Target, a DUF968 domain-containing protein from Pseudomonadota: MTRPWDYVVNVKQYKNKVASLGCLICRRPPELHHPRFVAGASQRASDWMVIPLCPEHHRTGGHGVALHAGQTTFERIYGTEADLLAQTISEVMQL

Starting antibody Fv: VH: EVQLVESGGGVVQPGRSLRLSCAASGFTFSDYRMHWVRQAPGKGLEWVAVILLSELGKYYADSVKGRFTISRDNSKSTLYLQMNNLRAEDTAVYYCARETGYRPSPGSGPTNYLDYWGQGTLVTVSS VL: QSVLTQPPSVSAAPGQKVTISCSGSSSNIGSNGVSWYQQLPGTAPKLLIYDNSKRPSGIPDRFSGSKSGTSATLGITGLQTGDEADYYCGTGEKGSKGYVFGGGTKLTVL

The site comprises helical target residues N16, K17, A19–L21, Y78, L84, Q87, E91, V92 and Q94, and loop residues G22, L24–P29 and L95. Binder residues are marked HC (heavy chain) or LC (light chain), and each chain is numbered sequentially. All structures and binding outcomes here are computed predictions, not measurements. Each trial is compared with the parent sequence, the best design up to that point.

In trial 1, HC R103→F/N112→E gives what is likely a poorer binder than the parent sequence. In CDR-H3, HC R103 rests against target Y78, while HC N112 grazes target R27. The variant cannot be placed reliably, and the two changes cannot be separated.

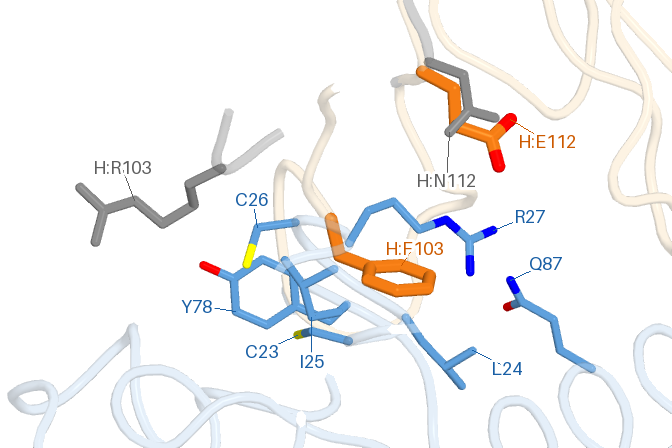
HC R103→F/N112→E overlaid on the parent pose near target I25, R27 and Y78, with old side chains gray, new ones orange and target residues blue. Only one of the repeated predictions is pictured each time, with dashes for its possible hydrogen bonds; a bond that most other predictions lack is treated as absent in the text.

In trial 2, the HC D31→N/G101→A variant is predicted to bind about as tightly as the parent sequence. Neutralizing HC D31 in CDR-H1 removes its salt bridge to target R28 but preserves contact with P29. HC A101 packs against target C26 and R27, and HC R103 leaves target Y78 and pairs with target E56. These gains may offset the losses.

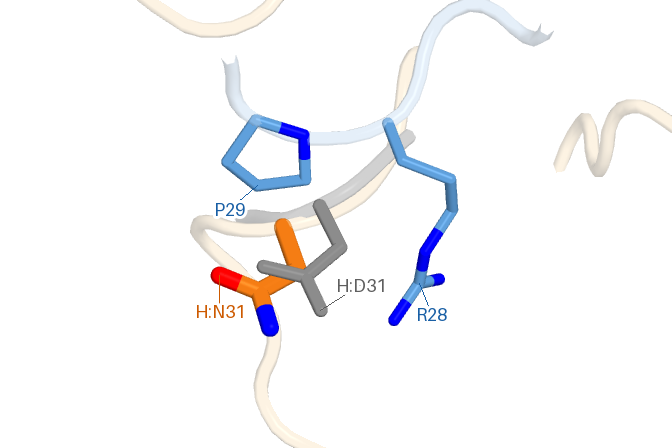
HC D31→N beside target R28 and P29.

Trial 3 alters the binder by HC L52→N/P104→V, and its modelled grip loosens. HC L52 in CDR-H2 lies against target S20 and L21, whereas HC P104 has no consistent partner. No dependable pose emerges. A polar amide may suit the leucine's contacts poorly, but removing the proline could also disturb CDR-H3.

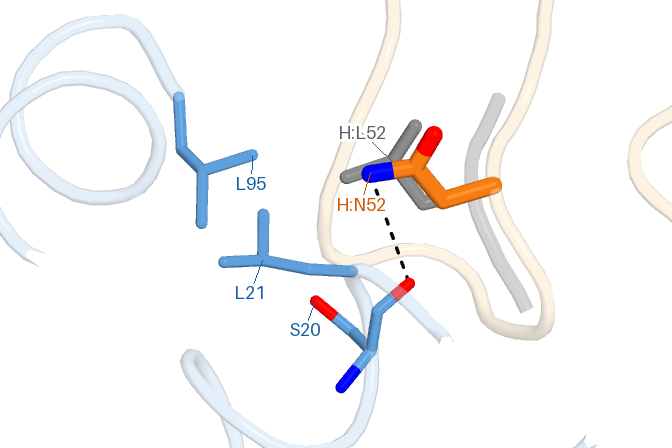
HC L52→N near target S20, L21 and L95.

In trial 4, HC R103→S reduces predicted binding. Serine lacks the reach and charge of the arginine that meets target Y78, and the variant's position on the target becomes uncertain.

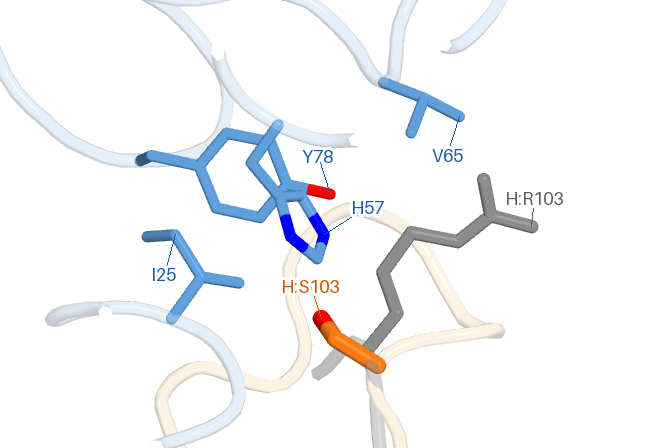
HC R103→S near target I25, H57, V65 and Y78.

For trial 5, LC S96→E, the predicted outcome is essentially unchanged affinity. The CDR-L3 serine has no lasting contact, and glutamate only brushes target Q94. HC R103 again loses target Y78, so that particular contact appears dispensable.

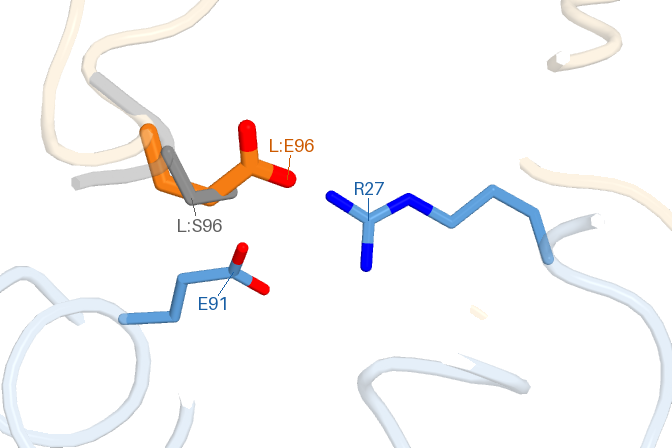
LC S96→E near target R27 and E91.

In trial 6, HC R103→V likely yields a weaker binder than the parent sequence. No reliable complex is modelled, suggesting that a short nonpolar side chain replaces arginine no better than a short polar one.

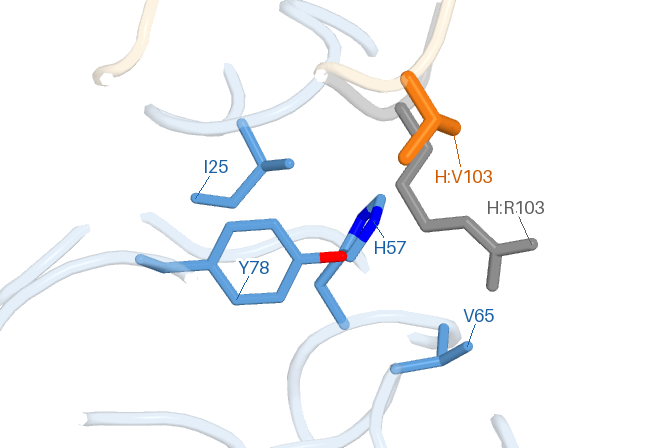
HC R103→V near target I25, H57, V65 and Y78.

In trial 7, the HC R103→W variant is expected to bind less tightly than the parent sequence. Tryptophan offers ample surface for packing near target Y78, yet the pose is unresolved. Taken with serine and valine, this suggests a need for arginine's flexible reach or charged tip rather than bulk alone.

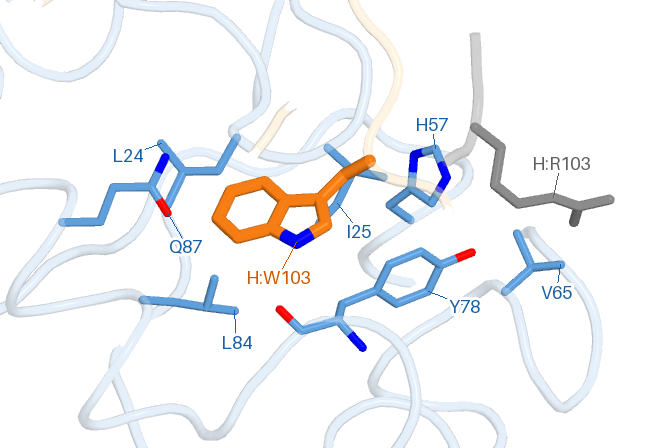
HC R103→W overlaid on the parent pose near target L24, I25, Y78 and Q87.

Trial 8 introduces HC S54→N/P110→L, and the predicted grip tightens. HC S54 only skims target S20, whereas asparagine packs against it and hydrogen-bonds to the target N16 backbone. HC P110 lightly touches target L24 and Q87, whereas leucine lies against target R27. Either change could account for the gain, and both enter the parent sequence.

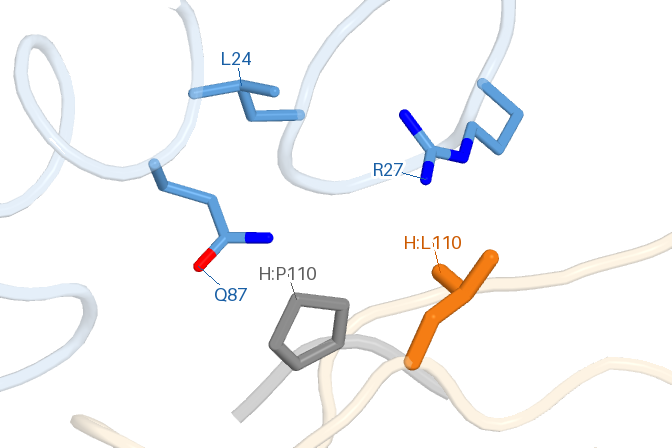
HC P110→L near target L24, R27 and Q87.

In trial 9, HC L56→F boosts predicted binding. Phenylalanine keeps the leucine's contacts with target N16 and K17 and extends to Q13. The broad ring plausibly covers more of this helix face, where even polar side chains offer nonpolar stems. The change is carried forward.

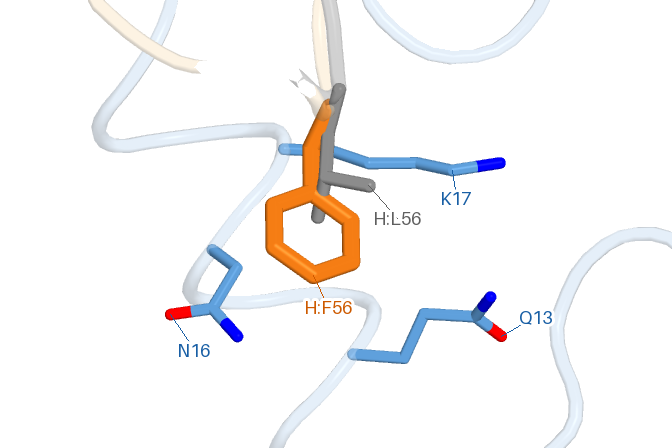
HC L56→F against target Q13, N16 and K17.

For trial 10, HC F56→D, the prediction is a loss of affinity. Aspartate hydrogen-bonds to target N16, and its backbone to K17, but it does not reach Q13. LC K97 gains a bond to the target E91 backbone, while HC Y59 loses its own, along with its contact with target L95. HC R33 also parts from target R27. The new polar contacts apparently do not repay the lost packing.

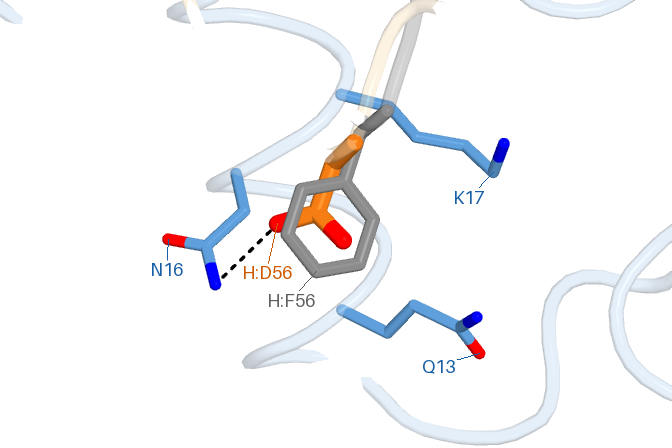
HC F56→D beside target Q13, N16 and K17.

In trial 11, HC L53→E gives what is likely a far poorer binder than the parent sequence. HC L53 forms a backbone-to-backbone hydrogen bond with target S20 and packs against S20 and P29. With glutamate, no trustworthy pose is found. Despite the target arginines nearby, a charge may be costly in this close-packed spot.

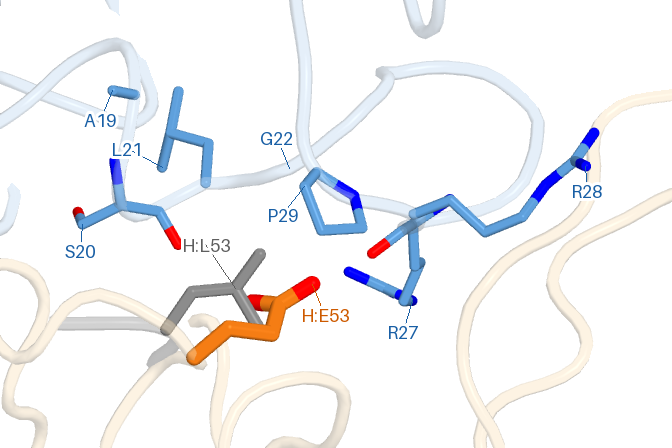
HC L53→E overlaid on the parent pose near target S20, G22, R27, R28 and P29.

In trial 12, the HC N54→L variant is predicted to bind much less tightly than the parent sequence. Leucine's side chain cannot reproduce the amide's bond to the target N16 backbone, and the binder has no clear placement. Since the starting serine is tolerated, the position seems to need a compact polar residue.

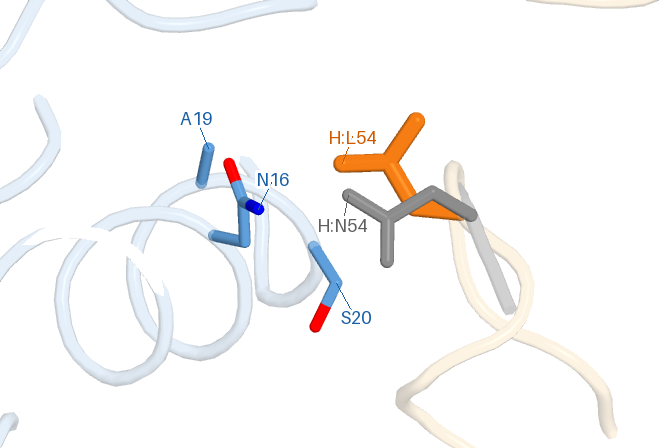
HC N54→L near target N16, A19 and S20.

Trial 13 makes the change HC F56→S, and the computed grip weakens. Serine still contacts target N16 and K17, bonding to K17 through its backbone, but Q13 is out of reach. HC L53 gains target G22, while HC Y59 loses its bond to target E91. As with aspartate, a small polar group appears to be a poor substitute for nonpolar surface.

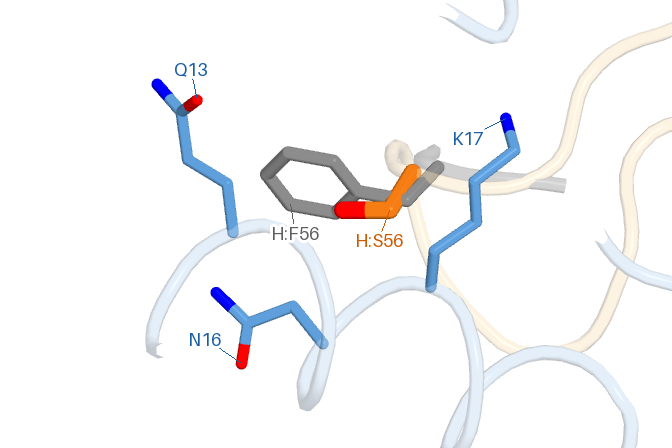
HC F56→S beside target Q13, N16 and K17.

In trial 14, HC L53→F sharply reduces predicted binding. The variant has no well-defined pose, although the residue remains hydrophobic. Together with the glutamate result, this suggests that the space by target S20 and P29 selects for leucine's shape as well as its chemistry.

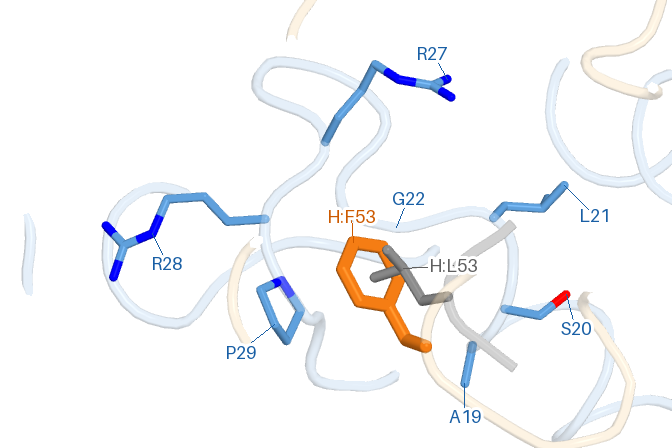
HC L53→F near target S20, G22 and P29.

For trial 15, LC K97→Y, the predicted outcome is a large gain of affinity. The CDR-L3 lysine engages only target Q94, through packing and a hydrogen bond. Tyrosine packs across target E91, Q94 and L95 and bonds to the E91 backbone, as HC Y59 ceases to do so. HC L52, L53 and L110 gain target L95, G22 and E91, respectively, while HC R33 loses its packing with target R27. A ring with a polar tip seems well matched to this helix end, and the change joins the parent sequence.

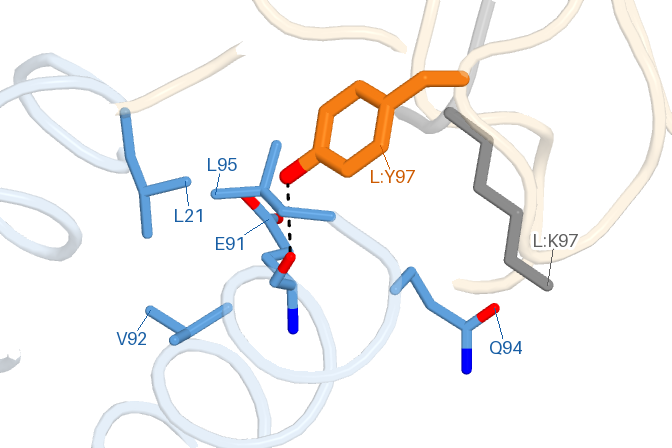
LC K97→Y near target L21, E91, V92, Q94 and L95.

In trial 16, HC G101→D is likely on par with the parent sequence in binding. Glycine sits at the margin of target C26 and R27, whereas aspartate packs against target R28 and forms a salt bridge with it. The contacts do not explain why this brings no benefit. The change is not kept.

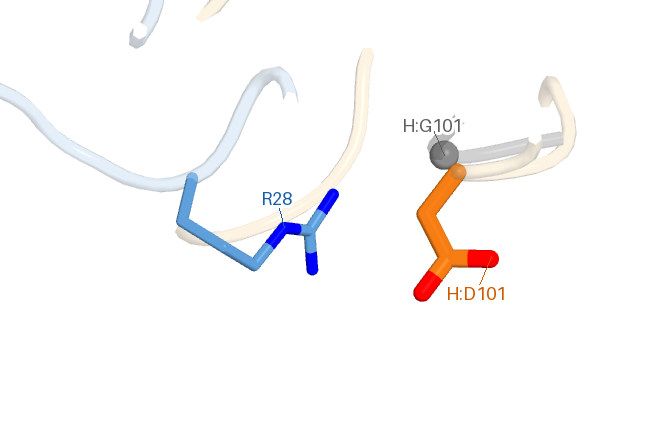
HC G101→D beside target R28.

In trial 17, the HC L52→G/F56→D variant is expected to bind far less tightly than the parent sequence. Glycine gives up the leucine's packing on target S20, L21 and L95, leaving only a faint touch on S20. Aspartate stays against target N16 and K17, with a backbone bond to K17. The binder shifts: HC Y32, R33 and Y59 pick up contacts, but HC L110 leaves target E91 and Q94, and LC Y97 loses its hydrogen bond. HC F56→D is already unfavorable alone in trial 10, so the cost of removing the leucine is not isolated.

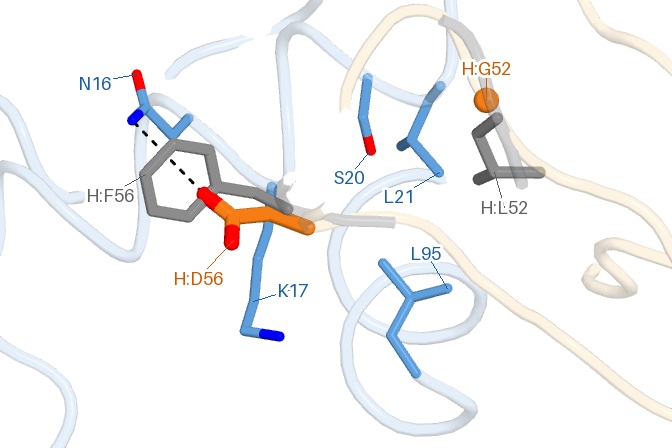
HC L52→G/F56→D near target N16, K17, S20, L21 and L95.

Trial 18 alters the binder by HC P104→K, and its predicted grip stays much as it was. Proline just reaches target R27, and lysine finds no stable partner, consistent with a peripheral position.

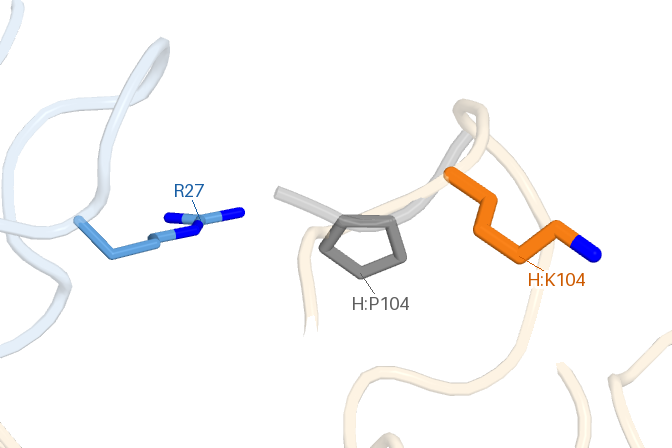
HC P104→K near target R27.

The best design is that of trial 15, carrying HC S54→N/L56→F/P110→L and LC K97→Y. Its interface is modelled with confidence, and it is predicted to bind far better than the starting Fv.

Final sequence: VH: EVQLVESGGGVVQPGRSLRLSCAASGFTFSDYRMHWVRQAPGKGLEWVAVILLNEFGKYYADSVKGRFTISRDNSKSTLYLQMNNLRAEDTAVYYCARETGYRPSPGSGLTNYLDYWGQGTLVTVSS VL: QSVLTQPPSVSAAPGQKVTISCSGSSSNIGSNGVSWYQQLPGTAPKLLIYDNSKRPSGIPDRFSGSKSGTSATLGITGLQTGDEADYYCGTGEKGSYGYVFGGGTKLTVL

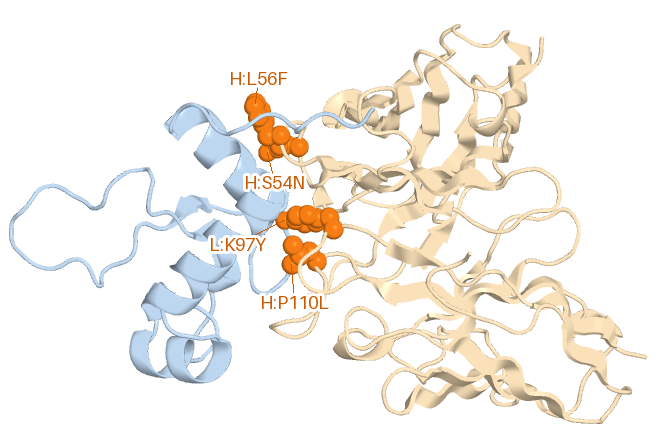
The final complex, with the target pale blue, the binder pale orange and side chains that differ from the start as orange spheres.

The predictions favor a closely fitted CDR-H2 along target N16–G22. This means leucine at HC 53, a compact polar residue such as asparagine at HC 54 to bond with the target N16 backbone, and a large nonpolar ring at HC 56 over target N16 and K17. Leucine at HC 52 bridges target S20, L21 and L95, although it is never changed alone. Across target E91–L95, the predictions favor tyrosine at LC 97, with HC L110 also packing on E91 and Q94. They favor keeping arginine at HC 103, which in the final model hydrogen-bonds to the target L24 backbone and to Q87 and packs against L24 and I25.

The changes to avoid, on these predictions, are glutamate or phenylalanine at HC 53, leucine at HC 54, small polar residues at HC 56, and serine, valine or tryptophan at HC 103. Adding charge at HC 101, HC 104 or LC 96 brings no predicted advantage, even where a salt bridge forms.